Designing a minibinder against the thioesterase YigI

The target is YigI, a medium/long-chain acyl-CoA thioesterase from Pseudomonadota. Its binding site spans strands and adjoining loops, where arginines surround hydrophobic and small polar residues.

Target sequence: MTEASKEEKLREWLATGPFQEFLGLELISSDLEKKELVLRLPYKPEFERLPDTGQIHGGVTSALIDVAGDFALIMSLERPIPTINLRIDYLSMGVNTDLIATSRVVRAGRSIGVVDVTVTDESEKIIAVGRGCYSTLDR

Starting binder, 93 residues: VKDILYRLADYLGDDEIYDIVEESDDNEELLDNLADYLSENYNNDEAINQEGDAILRHYRDNADYYGYTDEDIALAILDFFFDDEVVDAVFDQ

Co-folded model of the target and the binder:
Amino acid sequence: MTEASKEEKLREWLATGPFQEFLGLELISSDLEKKELVLRLPYKPEFERLPDTGQIHGGVTSALIDVAGDFALIMSLERPIPTINLRIDYLSMGVNTDLIATSRVVRAGRSIGVVDVTVTDESEKIIAVGRGCYSTLDR
Amino acid sequence: VKDILYRLADYLGDDEIYDIVEESDDNEELLDNLADYLSENYNNDEAINQEGDAILRHYRDNADYYGYTDEDIALAILDFFFDDEVVDAVFDQ
């Protein structure tokens, strides 16, 4: 399967998931050789933690990390996989900004996948870093 | 499961794993003892080590929902501690 065909399939998977569609996630780039994925989360007012602050809720950042980690493995596996665990450090407040998640596969085993995700704002300031663990068992 | 662990013991040349199989009363105890032994005696990534409890709990606590067998749990344990060469040698027999 070509790189362009894989990228088109990823966009389709992002569009068909109700939660991903609700968030409004956009695929920016994918790299099968490096096992890297970049997603964009356009800002929505519903994401703010306090009224009229534009301060993005930590739960929104967590959802972005989970999906970005999940899809970095799905890029190769082409099937749904469940989340086992997320570890997240919330380093800076995202304010009135889109978020960019860059994920890189650390391990793609027969039963365990591990992905590192970095979230930045539009100025490339680091907002959060996380590591997701997923079950890659084909069952 | 016992066959998998015997193959692991042979592949690694680690007779303590044989003892774990012989001393354990059922697969649940066997897999617990194996995970403890490997955590204490085999190096892996520090960050991945911190995830081990969550991974094992996922496979055990969700086995009914996903249909995981004891062999699937064994695979998760080995996949956590070892690279594909070891895992393939043990499971592809």

Target I84, I112, C133 and L137 offer nonpolar surface, while R87, R107, R110, R131 and R139 supply positive charge. Every structure and binding effect described here is computed, not measured. All changes are to the binder, and each design is compared with the parent sequence, the best one so far.

1. Binder D72, in helix 5, rests against target L137 and forms a salt bridge with R139. Is D72→Y affinity-enhancing, affinity-reducing or neutral? Affinity-reducing, by prediction, so the parent sequence stays. The complex cannot be modelled reliably, leaving the new contacts unknown. Tyrosine removes the charge that paired with R139, and its ring may also be too bulky here.

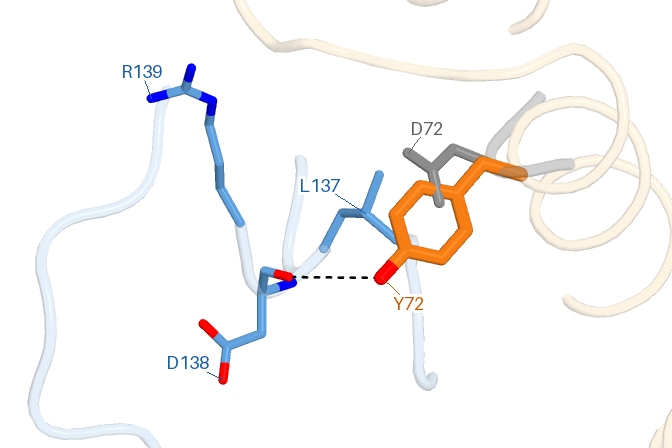
D72→Y beside target L137, D138 and R139, with the old side chain gray, the new one orange and target residues blue. Here and below, any dashes link polar atoms that lie close in one sampled model; the text goes by what most predictions agree on, which may be fewer bonds.

2. Binder H58 touches target I84, and Y59 meets L137 while hydrogen-bonding to S135 and the S111 backbone. A47 grazes R131, and F80 grazes I112. Do A47→E, H58→F, Y59→F and F80→H give the target a stronger partner? Yes, a stronger predicted partner, and all four carry forward. E47 pairs with target R87, F58 covers P82, I84 and S135, and F59 lies against S111, I112, S135 and L137. H80 remains marginal. Broader nonpolar contact plausibly outweighs the lost hydrogen bonds, though no change is tested alone.

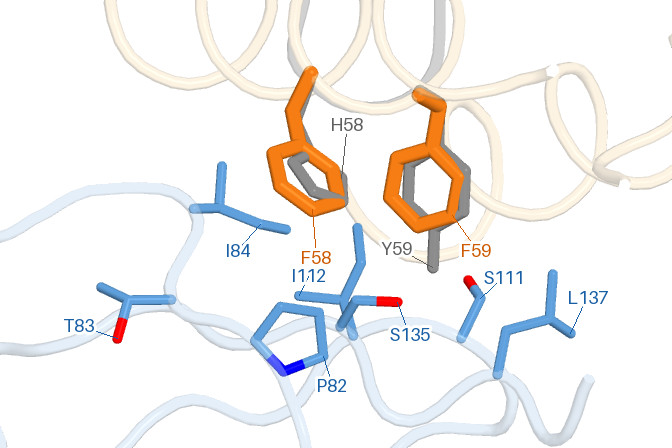
Y59→F and H58→F among target P82, I84, S111, I112, S135 and L137.

3. Binder N41 has no lasting target contact, while E51 hydrogen-bonds to target N85 and touches C133. Do N41→Y and E51→R bring better affinity? Yes, better predicted affinity, and both are kept. Y41 stays off the interface. R51 lies along target V114 and C133, despite the like charge of R131 nearby, and binder E47 gains a salt bridge to R131. Arginine's long hydrocarbon stem may suit this patch, but the credit could belong to either change.

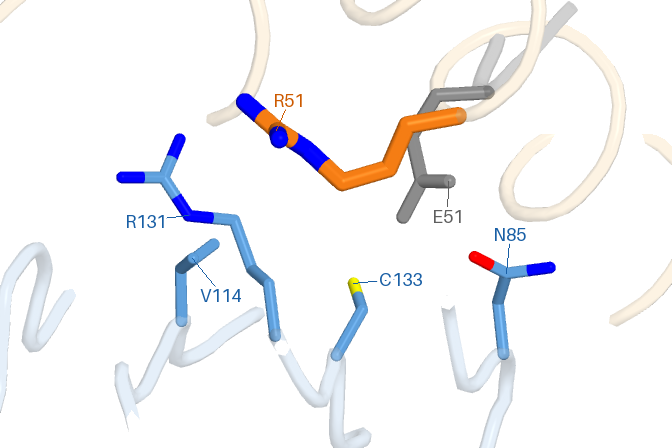
E51→R near target N85, V114, R131 and C133.

4. Binder F91, in helix 6, only brushes target R110. Is F91→Q favourable for binding? No, it is predicted to be unfavourable and is dropped. Q91 gains a hydrogen bond to R110, but binder R51, F59 and L75 each lose some packing. The phenylalanine may help hold the binder in shape, which an exposed hydrogen bond would not replace.

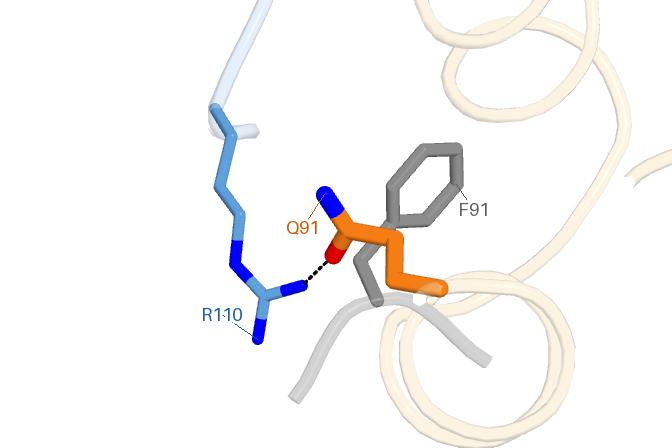
F91→Q next to target R110.

5. Binder L75, in helix 5, nestles against target R110 and S111. How would you categorise L75→I? As strongly affinity-reducing in the prediction, so leucine stays. I75 touches only R110, and binder D79 loses its hydrogen bond to the S111 side chain. Isoleucine branches closer to the backbone, which probably disturbs how the helix sits against this target loop.

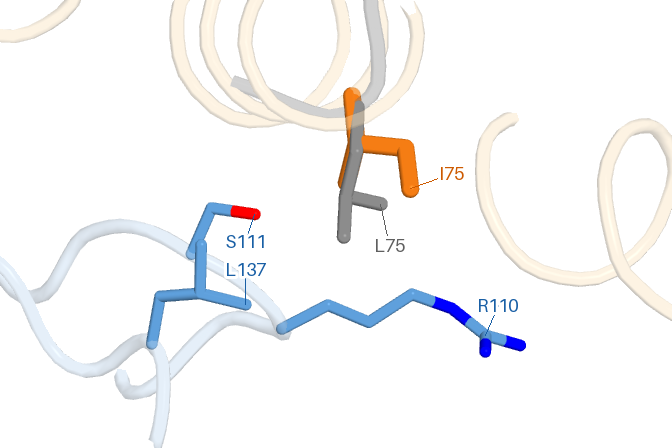
L75→I with target R110, S111 and L137.

6. Binder H80 lies at the fringe of target I112. Could H80→I give the target a stronger partner? No, the modelled partner is weaker and is set aside. I80 is just as peripheral, while packing fades between binder R51, A54 and D79 and target V114, N85 and G109, respectively. The extra hydrophobicity buys no contact, and the cost seems indirect.

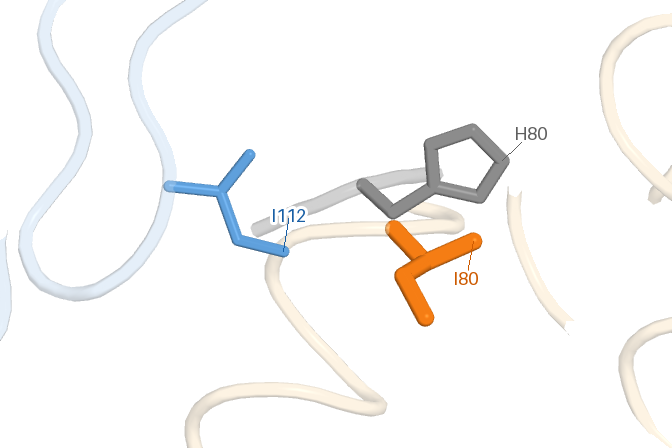
H80→I near target I112.

7. Binder A54 touches target N85, and F59 covers S111, I112, S135 and L137. D79 pairs with R107 and hydrogen-bonds into the R110–S111 loop, while F82 makes a backbone hydrogen bond to R107. Do A54→G, F59→K, D79→E and F82→V improve affinity? No, predicted affinity is far poorer, and none is kept. G54 pulls back from N85, and K59 trades packing for hydrogen bonds to the serines. E79 still holds the loop but loses the salt bridge, while V82 keeps the backbone bond. Lost packing, lost charge pairing and a helix-weakening glycine could all contribute.

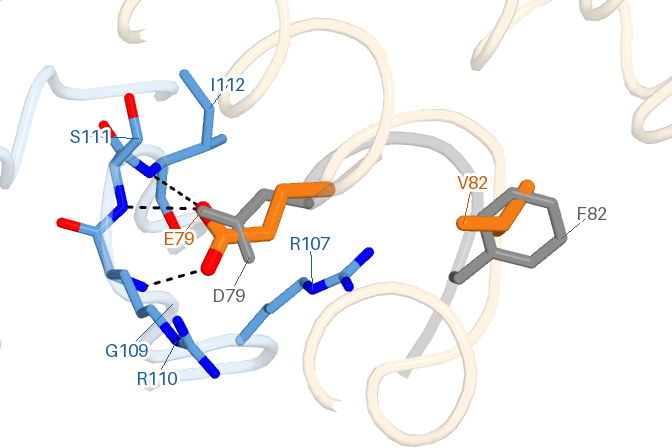
D79→E and F82→V beside target R107, G109, R110, S111 and I112.

8. Binder E47 touches target R87 and pairs with R131, F58 covers P82, I84 and S135, D72 meets L137 and R139, and A76 skims S111 and I112. Are E47→R, F58→Y, D72→E and A76→M favourable together? No, they are predicted to be very unfavourable, and the parent sequence stands. No trustworthy binding arrangement emerges. An arginine facing target arginines is one suspect, and crowding by methionine is another.

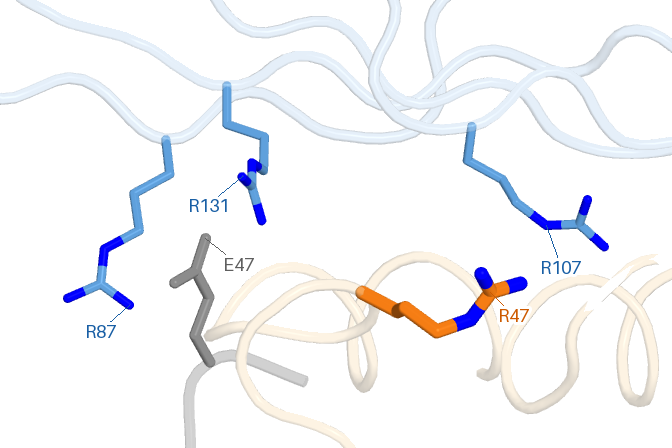
E47→R, overlaid on the parent's pose, with target R87, R107 and R131.

9. Binder R51 lies along target V114 and C133, and F58 spans P82, I84 and S135. V21 and V86 make no consistent target contact. Where do V21→I, R51→M, F58→H and V86→I fall as a set? They are sharply affinity-reducing in the model and are discarded. M51 loses V114, H58 loses S135, and the salt bridge from binder E47 to target R131 goes. Neither isoleucine reaches the target. Thinner coverage by helix 4 may be responsible.

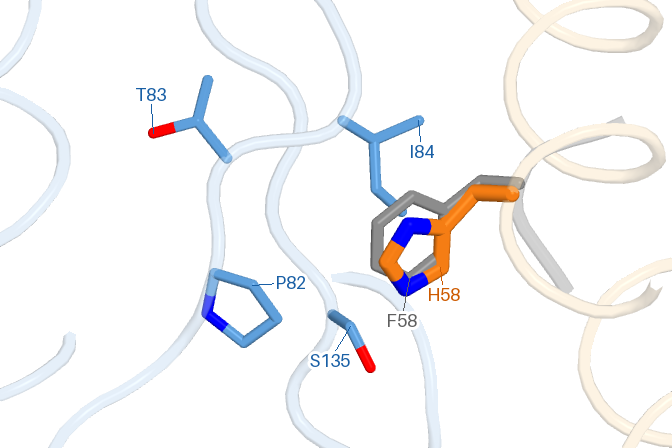
F58→H against target P82, T83, I84 and S135.

10. Binder E47 meets target R87 and R131, F58 sits over P82, I84 and S135, and L75 touches R110 and S111. R60 is off the interface. Would E47→D, F58→Y, R60→D and L75→E make a stronger partner? No, a weaker one is predicted, so the parent sequence remains. D47 keeps only R131, Y58 loses S135, and D60 contacts nothing. E75 gains a salt bridge to R110 and a hydrogen bond to S111, but binder F59 slips off S111 and L137. The polar gains apparently fail to repay the lost packing.

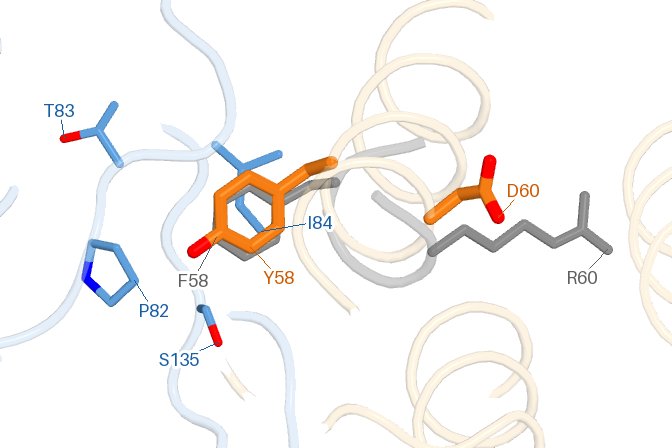
F58→Y and R60→D, shown with target P82, T83, I84 and S135.

11. Binder D61, in helix 4, has no regular contact with the target. Does D61→Y give better affinity? Yes, computed affinity is better, and this becomes the parent sequence. Y61 does not engage the target either, and binder F59 even loses contact with S111 and L137. The contacts do not explain the gain, which may arise within the binder.

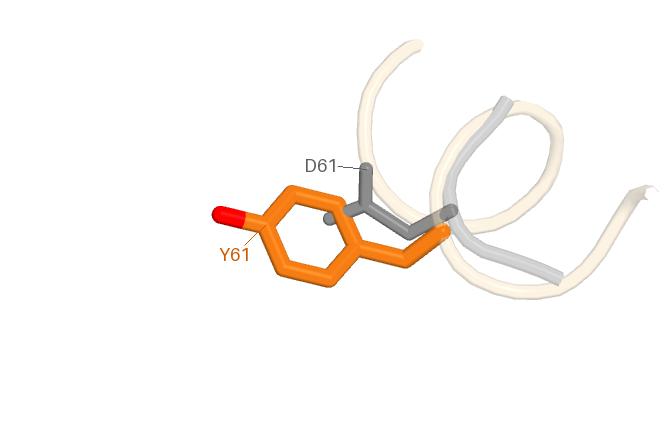
D61→Y, with no target residue close enough to draw.

12. Binder D72 touches target L137 and pairs with R139, while V87 just reaches R107 and R110. Do D72→E and V87→H favour binding? No, the prediction is much worse, and both are dropped. E72 keeps the same partners, and H87 adds packing and a hydrogen bond to R110. However, binder L75 loses R110 and Y68 loses its hydrogen bond to target S135. Either larger side chain might be displacing its neighbours.

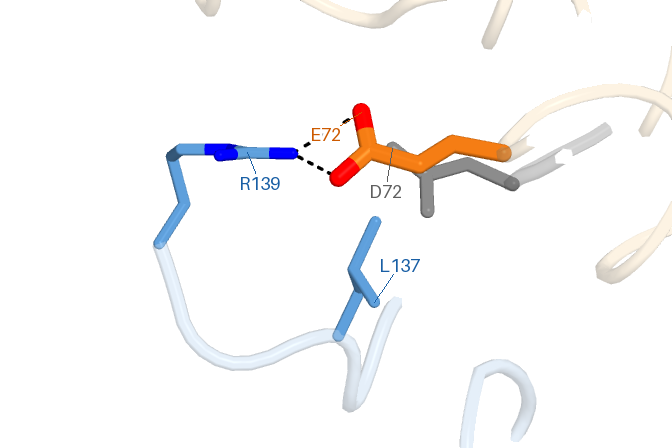
D72→E beside target L137 and R139.

13. Binder F58 covers target P82, I84 and S135, Y66 touches P82, D72 meets L137 and R139, and L75 rests on R110 and S111. Which category fits F58→Y, Y66→W, D72→R and L75→D? Heavily affinity-reducing, as modelled, so none carries forward. Y58 loses S135, W66 exchanges P82 for a backbone hydrogen bond to R139, and R72 hardly reaches the target. D75 pairs with R110 and bonds to S111, but binder D79 loses a bond to that serine. Reversing the charge opposite R139 is a likely contributor.

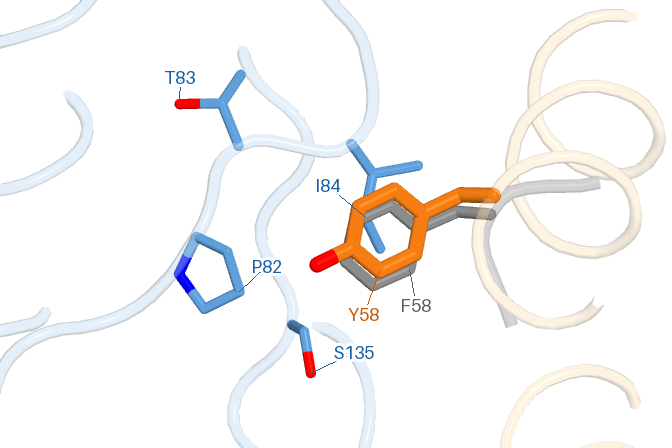
F58→Y near target P82, T83, I84 and S135.

14. Binder G52, in helix 4, makes no sustained target contact. Does G52→L offer the target a stronger partner? No, the predicted partner is weaker, and glycine stays. L52 remains off the interface, while binder A76 and D79 gain contacts with target I112. These do not account for the loss, though leucine may crowd the binder's own fold.

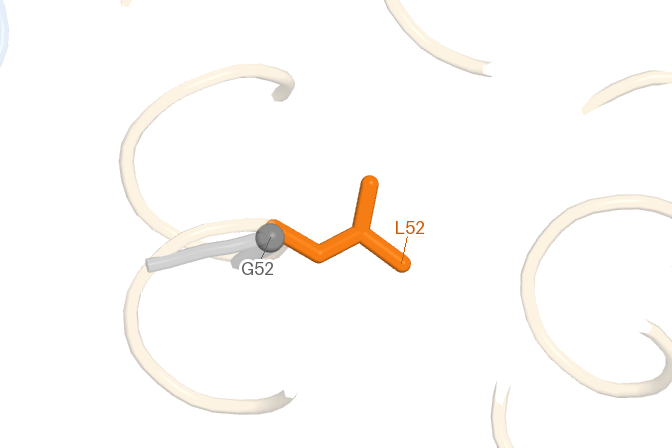
G52→L, with no target residue within drawing range.

15. Binder E47 here pairs with target R87, I55 touches I84, I112 and C133, F58 covers P82, I84 and S135, and A76 makes a backbone hydrogen bond to S111. Is affinity better with E47→R, I55→F, F58→Y and A76→N? No, it is predicted to be far poorer, and the set is dropped. The binder cannot be placed with any certainty. As in design 8, charge reversal at 47 accompanies tyrosine at 58 and a larger residue at 76, so their effects cannot be separated. F55 may also overfill its niche.

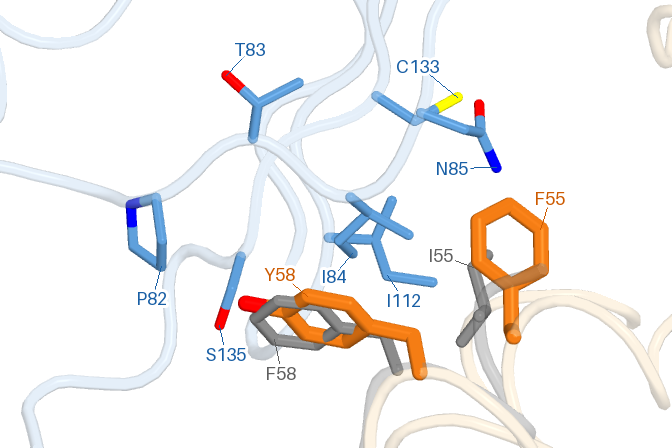
F58→Y and I55→F among target P82, I84, N85, I112, C133 and S135.

16. Binder I48, in helix 4, has no persistent target contact. Is I48→H a favourable change? Yes, favourable by prediction, and it joins the parent sequence. H48 also stays clear of the target, and the interface is essentially unchanged, so the contacts offer no explanation.

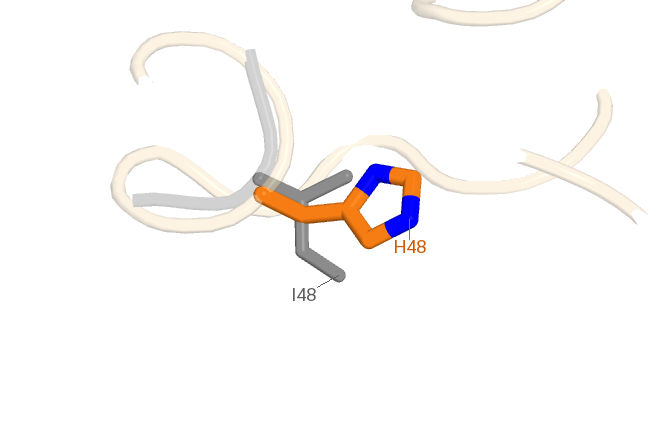
I48→H, with no target residue near enough to show.

17. Binder E47 touches target R87, F58 spans P82, I84 and S135, L75 meets R110 and S111, and D88 pairs with R110. How do E47→D, F58→H, L75→A and D88→E classify? As affinity-reducing in the prediction, leaving the parent sequence in place. D47 gains a salt bridge to R87, but H58 loses S135, A75 only skims S111, and E88 no longer pairs with R110. Those losses probably outweigh the gain.

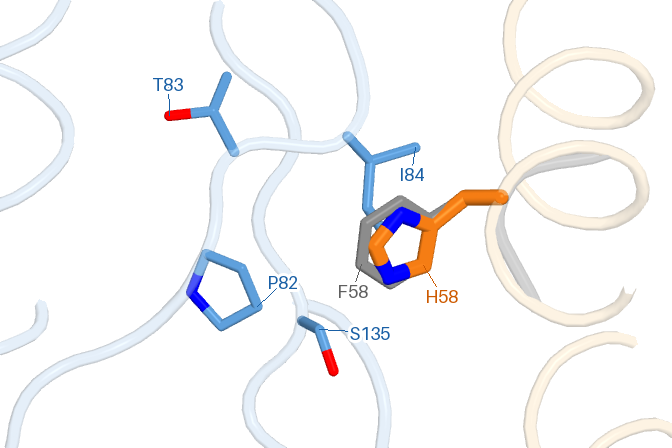
F58→H with target P82, T83, I84 and S135.

18. Binder R51 touches target C133 near R131, F58 covers P82, I84 and S135, and D84 and D92 pair with R107 and R110, respectively. Do R51→Q, F58→A, D84→Y and D92→E make a stronger partner? No, a much weaker one is predicted, and none is kept. Q51 hydrogen-bonds to target N85, Y84 trades its salt bridge for contacts with R107 and A108, and E92 still pairs with R110. A58 scarcely reaches target I84, which binder I55 also loses. Stripping that hydrophobic patch is a plausible cause.

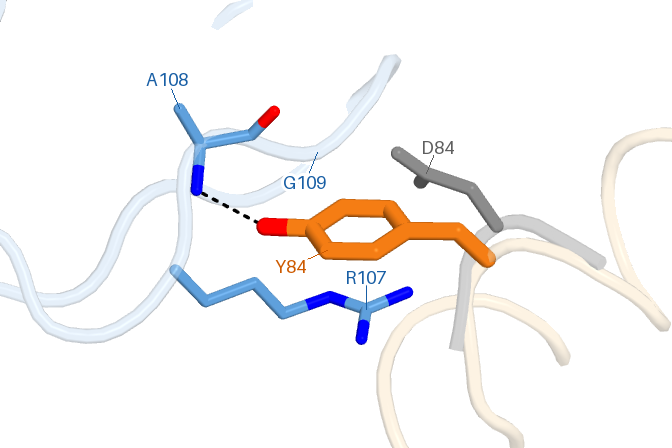
D84→Y beside target R107, A108 and G109.

The best overall is design 16, which carries N41→Y, A47→E, I48→H, E51→R, H58→F, Y59→F, D61→Y and F80→H. Its predicted binding is far better than the starting binder's, and its interface is modelled with confidence.

Final binder: VKDILYRLADYLGDDEIYDIVEESDDNEELLDNLADYLSEYYNNDEEHNQRGDAILRFFRYNADYYGYTDEDIALAILDHFFDDEVVDAVFDQ

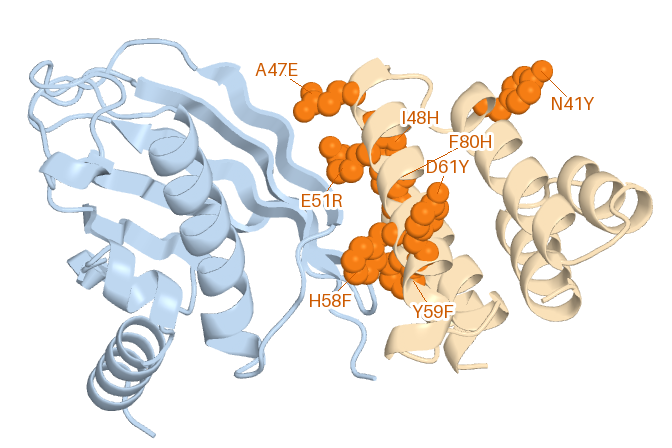
The whole final complex, with the target pale blue, the binder pale orange and side chains that differ from the start as orange spheres.

What does this target want from a binder? The predictions favour a hydrophobic centre on helix 4, with binder I55, F58 and F59 covering target P82, I84, I112, C133, S135 and L137. Beside them, binder Y66 touches P82, Y68 hydrogen-bonds to S135, and R51 lies against C133. Leucine is preferred at binder position 75, against the target's R110–S111 loop.

Around this centre, the predictions favour acids facing the target's arginines: binder D72 at R139, D79 and D84 at R107, D88 and D92 at R110, and E47 near R87. D79 also anchors the loop through hydrogen bonds. Away from direct contact, Y61 and H48 each improve predicted binding for reasons that remain unclear.

The single changes argue against tyrosine at binder position 72, isoleucine at 75 or 80, glutamine at 91 and leucine at 52. With less certainty, since they come only in groups, the predictions also disfavour positive charge at 47, 59 or 72, replacing F58, and lengthening the interface aspartates to glutamate. An added hydrogen bond or salt bridge is not enough when the surrounding packing suffers.